# Swapping side chains on a minibinder for a nucleotidyl transferase domain

The target is Polymerase nucleotidyl transferase domain-containing protein.

Target sequence: MSKIATVEDGVRLCKQLYPLLKTVGLFPALSGGLLYKEGERKDIDIVIFRHRQDLEAFEMNDVIVQVCFKACGVEITNFYGFVTKAKWEGFDVDFFNPETKITNLEDVYE

Starting binder: NKYYIQEIYKGILKLADEYSKRTGNKRAPRILLKMIARMSDEDAARIFREAASADSPLEAFKKLFRLAKEFFKENFGEEAFEEVLRF

Computed backbone of the complex, before any changes:
């Protein structure tokens, strides 16, 4: 059973991730329900951005991202199209790369 | 100690980034990180600390790569290492 998250949990995760992600030209941003809606949420939603657009594009399954997440105790559990599912300290976390290219319609197919 | 472990991984990432920028070789750093990702935090930290004694960041990366390769082959086998190389 996953923990219920507060804004403070999401902020804490972003602060832990930032020093690692910054080293590789990326940064996290809190988003979704924790940012835009009041109250506790079932998921922490975080967007991962390139620091600059002239840096190389990244994929969420890139080993560089995996090492950053490993360093912070974030366990990726699945990839569902543009959403990367993970666990952190018993919380469910959804990571998004806004630059994710969906090359097939598999995510919309039953 | 999570703080200490995070500093170890940040150090590894910095060596990998500097090697890529200084040499243009992006493949070797990615192979290293694939090996590191499969290690325990304790093993990764031990190997990094040994490599960090080198005289320069480039030499530290080369030593880190060698130590990681030796550890990986010994603990996961030659076939697993060959799979890492194919990425």
């Amino acid at each position: 059973m996953s923990k219920i998250a507060t804004v403070e949990d999401g902020v804490r995760l972003c602060k832990q991730l930032y020093p690692l992600l910054k080293t590789v030209g990326l940064f996290p941003a809190l988003s979704g329900g924790l940012l835009y809606k009041e109250g506790e949420r079932k998921d922490i939603d975080i967007v991962i951005f390139r620091h600059r657009q002239d840096l190389e594009a990244f994929e969420m399954n890139d080993v560089i991202v995996q090492v950053c997440f490993k360093a912070c105790g974030v366990e990726i559990t699945n990839f569902y199209g543009f959403v990367t599912k993970a666990k952190w300290e018993g919380f469910d976390v959804d990571f998004f790369n806004p630059e994710t290219k969906i090359t097939n319609l598999e995510d919309v197919y039953e | 100690n999570k703080y200490y472990i995070q500093e170890i991984y940040k150090g590894i990432l910095k060596l990998a980034d500097e090697y890529s920028k200084r040499t243009g070789n992006k493949r070797a750093p990615r192979i290293l990180l694939k090996m590191i990702a499969r290690m325990s935090d304790e093993d990764a930290a031990r190997i990094f600390r040994e490599a960090a004694s080198a005289d320069s960041p480039l030499e530290a990366f080369k030593k880190l790569f060698r130590l990681a390769k030796e550890f990986f082959k010994e603990n996961f086998g030659e076939e697993a290492f060959e799979e890492v190389l194919r990425f």

All structures and binding effects here come from computation, not from measurement.

## p.Gln6Ile, p.Arg30Val and p.Met39Tyr

What happens with isoleucine at binder position 6, valine at 30 and tyrosine at 39? Predicted binding is far weaker. In the starting design, Gln6 on helix 1 grazes the target, Arg30 on helix 2 forms a salt bridge with target Asp62, and loop residue Met39 makes a backbone hydrogen bond to target Lys70. The variant cannot be placed reliably, so the cause is unclear. The start remains the incumbent, the best design so far.

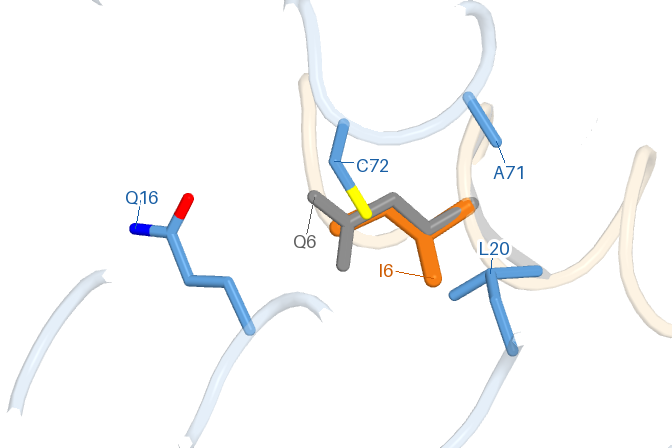
p.Gln6Ile overlaid on the earlier pose near target Gln16, Leu20, Ala71 and Cys72, with the old side chain gray, the new one orange and target residues blue. Only one of the repeated predictions is pictured each time, with dashes for its possible hydrogen bonds; the discussion ignores those that don't recur across predictions.

## p.Lys10Arg and p.Lys14Ile

How do arginine at 10 and isoleucine at 14 fare on helix 1? They are predicted to diminish binding greatly. Both original lysines brush target Thr23. Arg10 instead lies against target Ala71 and hydrogen bonds to its backbone, while Ile14 finds no lasting partner. Elsewhere, binder Lys2, Leu33 and Met39 lose their respective contacts with target Glu89, Val63 and Lys70, which may outweigh the gains.

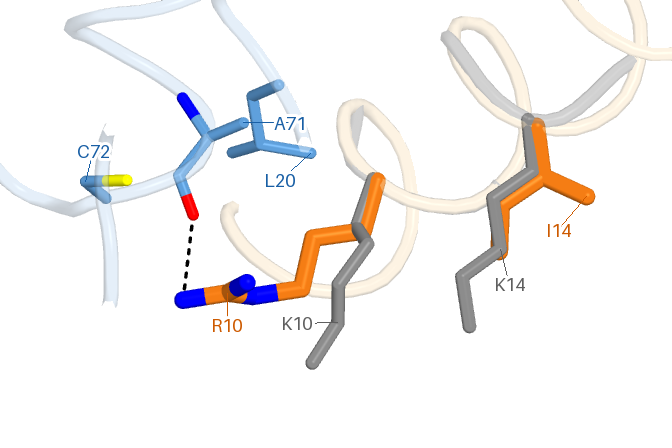
p.Lys10Arg and p.Lys14Ile near target Leu20, Ala71 and Cys72, with the old binder overlaid on the new pose.

## p.Arg30Ile and p.Ala37Ser

What if helix 2 takes isoleucine at 30 and serine at 37? The result is a much poorer predicted binder. Position 30 trades its salt bridge to target Asp62 for packing against target Ile64, and Ser37 rests on target Val63, which alanine only skims. The binder shifts, however, and sheds the same Lys2, Leu33 and Met39 contacts as the previous design.

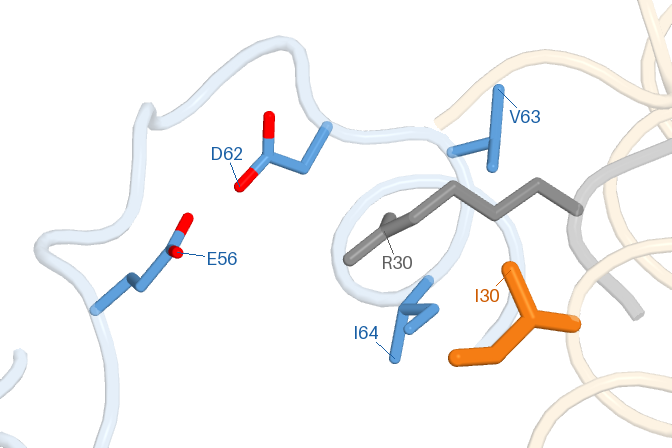
p.Arg30Ile among target Glu56, Asp62, Val63 and Ile64.

## p.Gln6Arg, p.Lys26Met and p.Leu33Glu

Where do arginine at 6, methionine at 26 and glutamate at 33 lead? By the model, this design is far less likely to bind, and its placement is uncertain. On the incumbent's helix 2, Leu33 nestles against target Val63, Ile64 and Val67, a greasy patch where burying a charge is probably costly. Methionine also cannot keep Lys26's salt bridge to target Glu56.

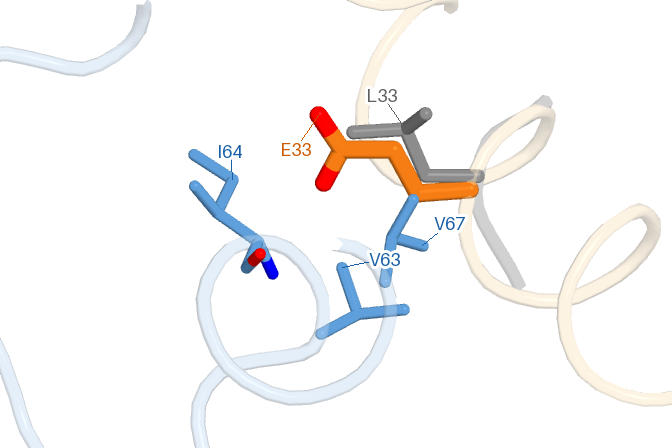
p.Leu33Glu overlaid on the earlier pose beside target Val63, Ile64 and Val67.

## p.Gln6Asn and p.Leu13Met

What comes of asparagine at 6 and methionine at 13, both on helix 1? Predicted binding weakens sharply, leaving no trustworthy pose. Leu13 normally sits against target Val24 and Val67. Methionine is also hydrophobic, but its flexible, unbranched chain may fit less snugly. The shorter side chain at 6 could contribute too.

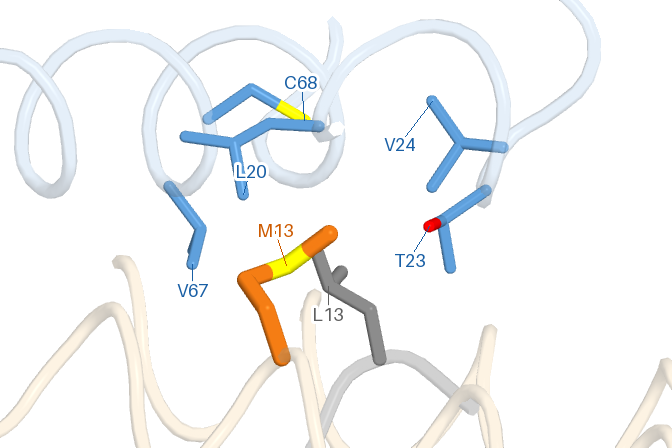
p.Leu13Met with target Leu20, Thr23, Val24, Val67 and Cys68.

## p.Pro29Ala and p.Ser56Asp

How does the binder respond to alanine at 29 and aspartate at 56? Predicted binding is essentially unchanged. Neither position 29 in helix 2 nor position 56 in a loop holds a steady target contact before or after, which probably explains the tie. The incumbent stays.

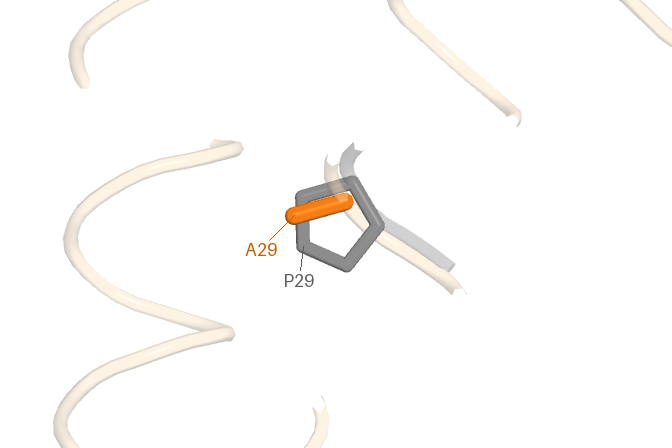
p.Pro29Ala, with no target residue near enough to draw.

## p.Leu13Gln, p.Arg30Leu and p.Ala37Asp

What about glutamine at 13, leucine at 30 and aspartate at 37? Together they make a far poorer predicted binder, with no dependable pose. Judging from the incumbent, Gln13 would bring a polar amide to target Val24 and Val67, and Asp37 a charge near target Val63 and Val67. Leu30 cannot pair with target Asp62. Any of these could hurt.

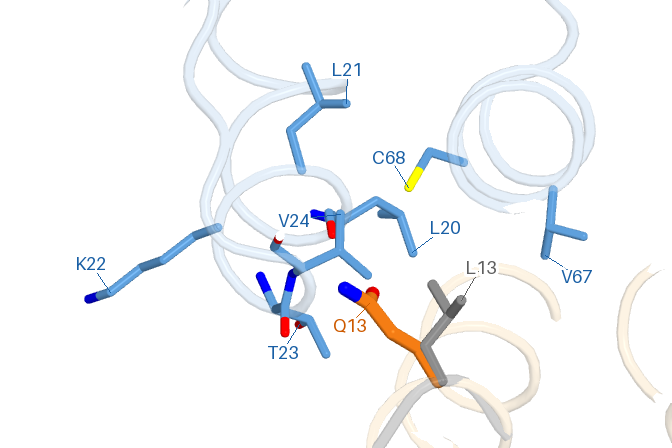
p.Leu13Gln overlaid on the earlier pose, with target residues including Leu20, Val24 and Val67.

## p.Asn1Gln, p.Lys26Ile and p.Glu82Asp

Do glutamine at 1, isoleucine at 26 and aspartate at 82 change anything? They are predicted to diminish binding severely. Lys26's salt bridge to target Glu56 disappears, Ile26 merely brushes target Arg52 and Asp54, and the binder shifts. Positions 1, at the chain's tip, and 82, in helix 5, have no steady target partners, so the lost charge pair is the likeliest cause.

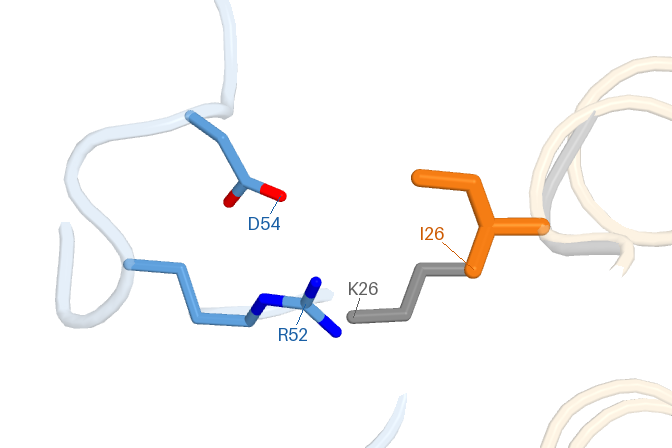
p.Lys26Ile near target Arg52 and Asp54, with the old binder overlaid on the new pose.

## p.Asp17Glu, p.Leu33Tyr and p.Asp41Glu

What follows from glutamates at 17 and 41, with tyrosine at 33? Binding becomes much less likely, by the model, and no clear pose emerges. Tyrosine may be too bulky for leucine's place on target Val63, Ile64 and Val67. The longer acids might also matter, since Asp17 on helix 1 grazes target Thr23 and Asp41 on helix 3 pairs with target Lys70.

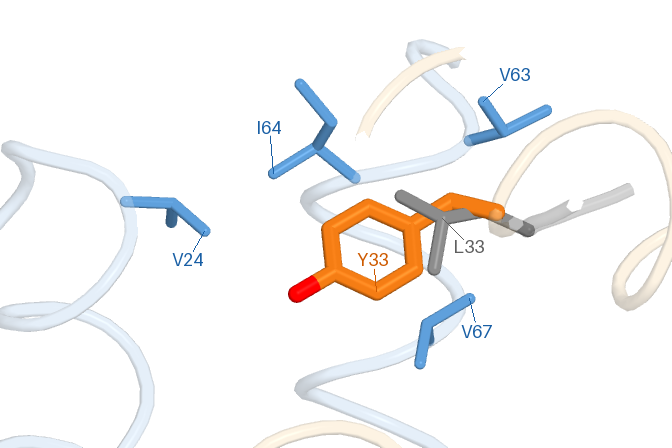
p.Leu33Tyr with target Val24, Val63, Ile64 and Val67.

## p.Asn1Ser, p.Asp17Thr and p.Pro29Arg

How do serine at 1, threonine at 17 and arginine at 29 fare? Predicted binding is stronger, and this design becomes the incumbent. Thr17 lightly touches target Val24 as well as Thr23, and Arg29 just reaches target Glu56 and Ile64, where proline has no steady contact. Binder Lys10 settles onto target Thr23, while position 1 stays unengaged.

Threonine may suit a partly hydrophobic edge better than aspartate does, and arginine offers a positive charge near a target acid. The new contacts are modest, though, and no single swap can take the credit.

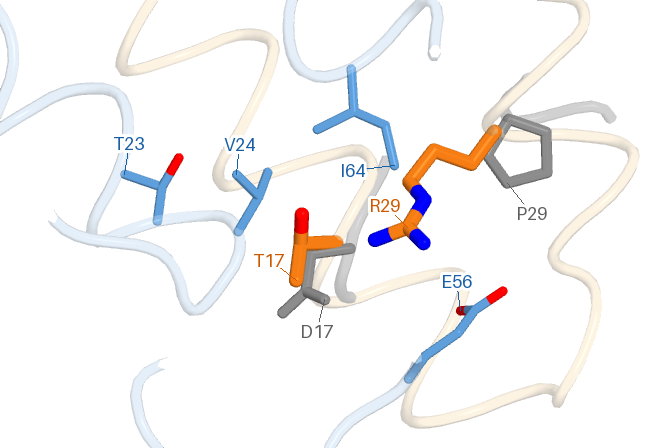
p.Asp17Thr and p.Pro29Arg with target Thr23, Val24, Glu56 and Ile64.

## p.Gln6Arg, p.Lys26Met and p.Ile36Ala

What do arginine at 6, methionine at 26 and alanine at 36 do to the new incumbent? They leave a far poorer predicted binder that cannot be positioned with confidence. Lys26 both leans on target Glu56 and pairs with its charge, so neutral methionine is again a suspect. Ile36 only skims target Lys70, but trimming it might loosen packing around helix 2. Arg6's effect cannot be separated out.

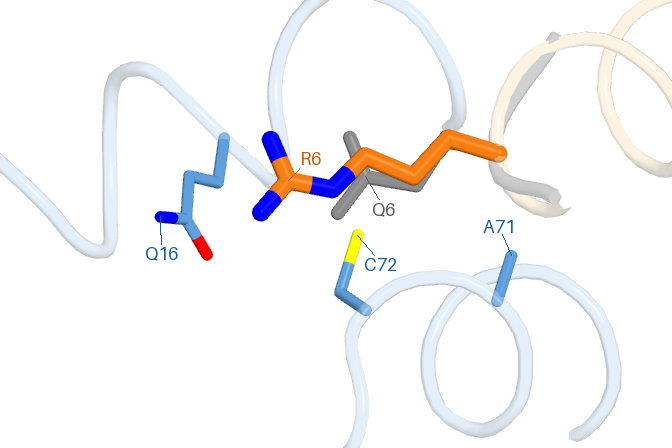
p.Gln6Arg overlaid on the earlier pose near target Gln16, Ala71 and Cys72.

## p.Gln6Arg and p.Ala37Leu

What if arginine at 6 comes with leucine at 37? The pair is predicted to boost binding, and both swaps join the incumbent. Where Gln6 makes only glancing contact, Arg6 lies against target Gln16, Leu20 and Cys72. Leu37 covers target Val63, Gln66, Val67 and Lys70, a surface alanine scarcely reaches, and makes a backbone hydrogen bond to that lysine.

Binder Arg29 and Arg30 also settle against target Ile64 and Val63 respectively, although Asp41 loses its salt bridge to target Lys70. The longer side chains plausibly fill spare room on both helices. Arg6's presence here suggests that its companions drove the earlier losses.

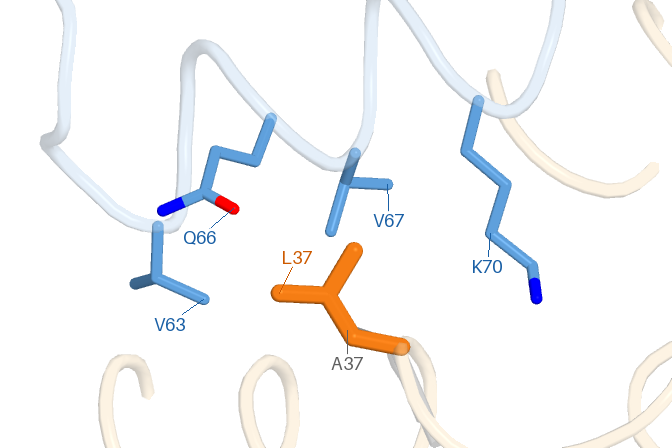
p.Ala37Leu with target Val63, Gln66, Val67 and Lys70.

## p.Lys14Glu, p.Lys21Arg and p.Arg30Glu

What is the effect of glutamates at 14 and 30, plus arginine at 21? Predicted binding holds about level, and the incumbent stays. Glu14 rests on target Thr23 as lysine does, position 21 on helix 1 remains unengaged, and Glu30 keeps only a faint touch on target Val63. Positive charge at 14 and 30 seems dispensable in this setting.

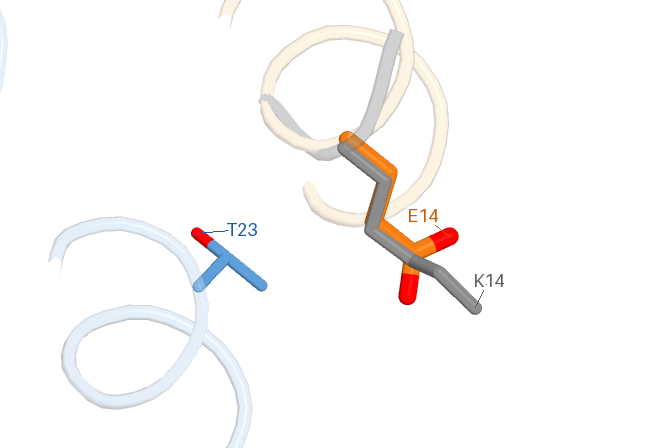
p.Lys14Glu beside target Thr23.

## p.Lys10Gln and p.Ala44Val

Where do glutamine at 10 and valine at 44 take the design? It is about as likely to bind, by the model, so neither swap is kept. Lys10's packing against target Pro19 and Thr23 gives way to a hydrogen bond with that proline's backbone. Binder Tyr9 gains a hydrogen bond to target Lys70 while Leu37 loses one, so the changes may cancel. Position 44, in helix 3, has no steady target contact either way.

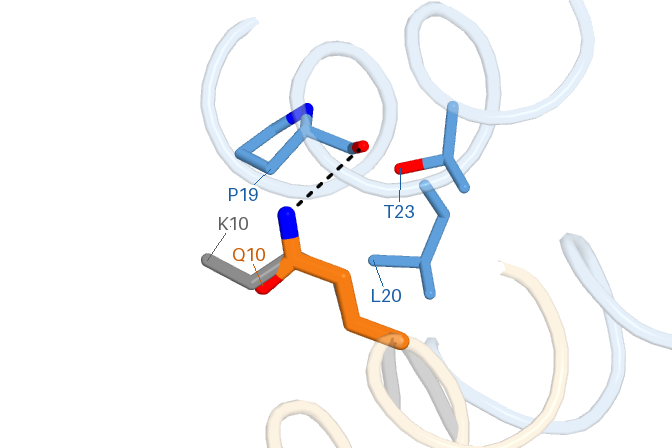
p.Lys10Gln with target Pro19, Leu20 and Thr23.

## p.Leu33Tyr and p.Leu37Glu

How does helix 2 do with tyrosine at 33 and glutamate at 37? Predicted binding is much weaker, with no reliable pose. The incumbent's two leucines share target Val63 and Val67. A large ring and a carboxylate probably match that surface poorly, one in shape and the other in polarity.

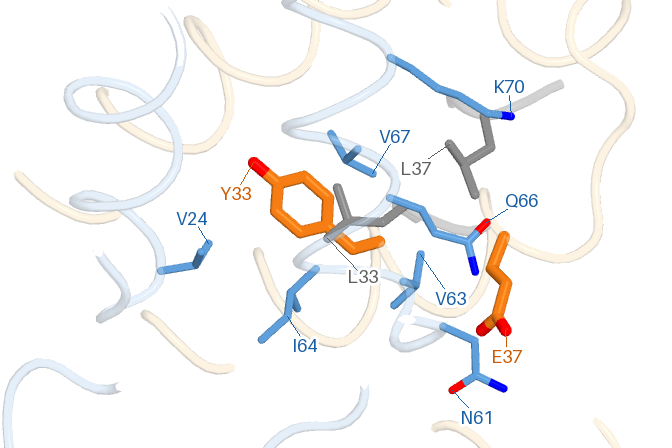
p.Leu33Tyr and p.Leu37Glu, with target residues including Val63, Ile64, Val67 and Lys70.

## p.Leu13Val and p.Leu33Trp

What about valine at 13 and tryptophan at 33? This design is a far poorer predicted binder, and its position is unresolved. Valine may fall short of target Leu20 and Val67, which Leu13 now contacts, while tryptophan may crowd target Val63, Ile64 and Val67. Hydrophobicity alone is apparently not enough.

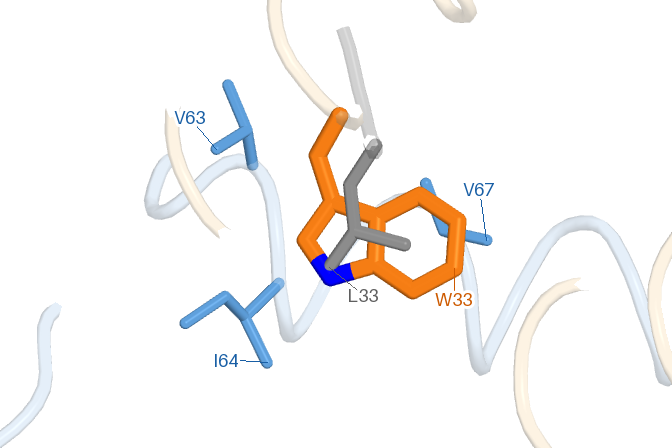
p.Leu33Trp with target Val63, Ile64 and Val67.

## p.Ile5Lys and p.Met39Tyr

What happens with lysine at 5 in helix 1 and tyrosine at loop position 39? The swaps are predicted to diminish binding heavily. Position 5 has no steady target partner in either form, and Tyr39 lacks Met39's backbone hydrogen bond to target Lys70. Helix 1's contacts also rearrange, with Lys10 leaving target Pro19 and Thr23 for Ala71. Altered packing within the binder could be responsible, but the contacts do not settle it.

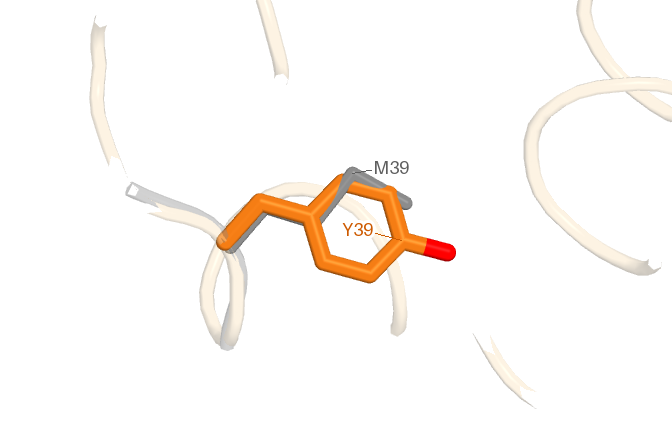
p.Met39Tyr, with the old binder overlaid on the new pose and no target residue near enough to draw.

## The overall best: p.Asn1Ser, p.Gln6Arg, p.Asp17Thr, p.Pro29Arg and p.Ala37Leu

With these five swaps, the incumbent is a far better predicted binder than the start, and its interface is modelled with confidence.

Final binder: SKYYIREIYKGILKLATEYSKRTGNKRARRILLKMILRMSDEDAARIFREAASADSPLEAFKKLFRLAKEFFKENFGEEAFEEVLRF

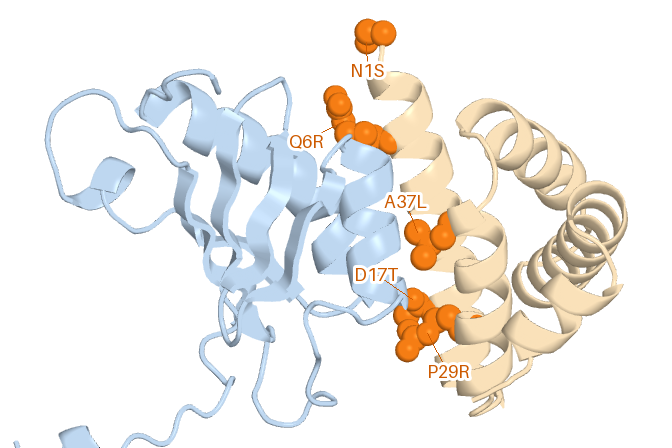
The final complex, with the target pale blue, the binder pale orange and side chains that differ from the start as orange spheres.

## What this target wants

The predictions favor two binder helices covering target Leu20, Val63, Ile64 and Val67, with leucines at binder positions 13, 33 and 37. Around them, they favor a long arginine at 6 reaching target Gln16, Leu20 and Cys72, a positive Lys26 for target Glu56, and Met39 with its backbone hydrogen bond to target Lys70. Binder Tyr9, never varied, rests on target Lys70 and Ala71, while Thr17 and Arg29 line the edge. In the final setting, positions 10, 14 and 30 tolerate some other polar side chains.

The predictions argue against polar or reshaped replacements for Leu13, charge or aromatic bulk at 33, acids at 37, hydrophobic replacements at 26 or 30, and tyrosine at 39. Every design changes several residues at once, so each of these preferences is an inference.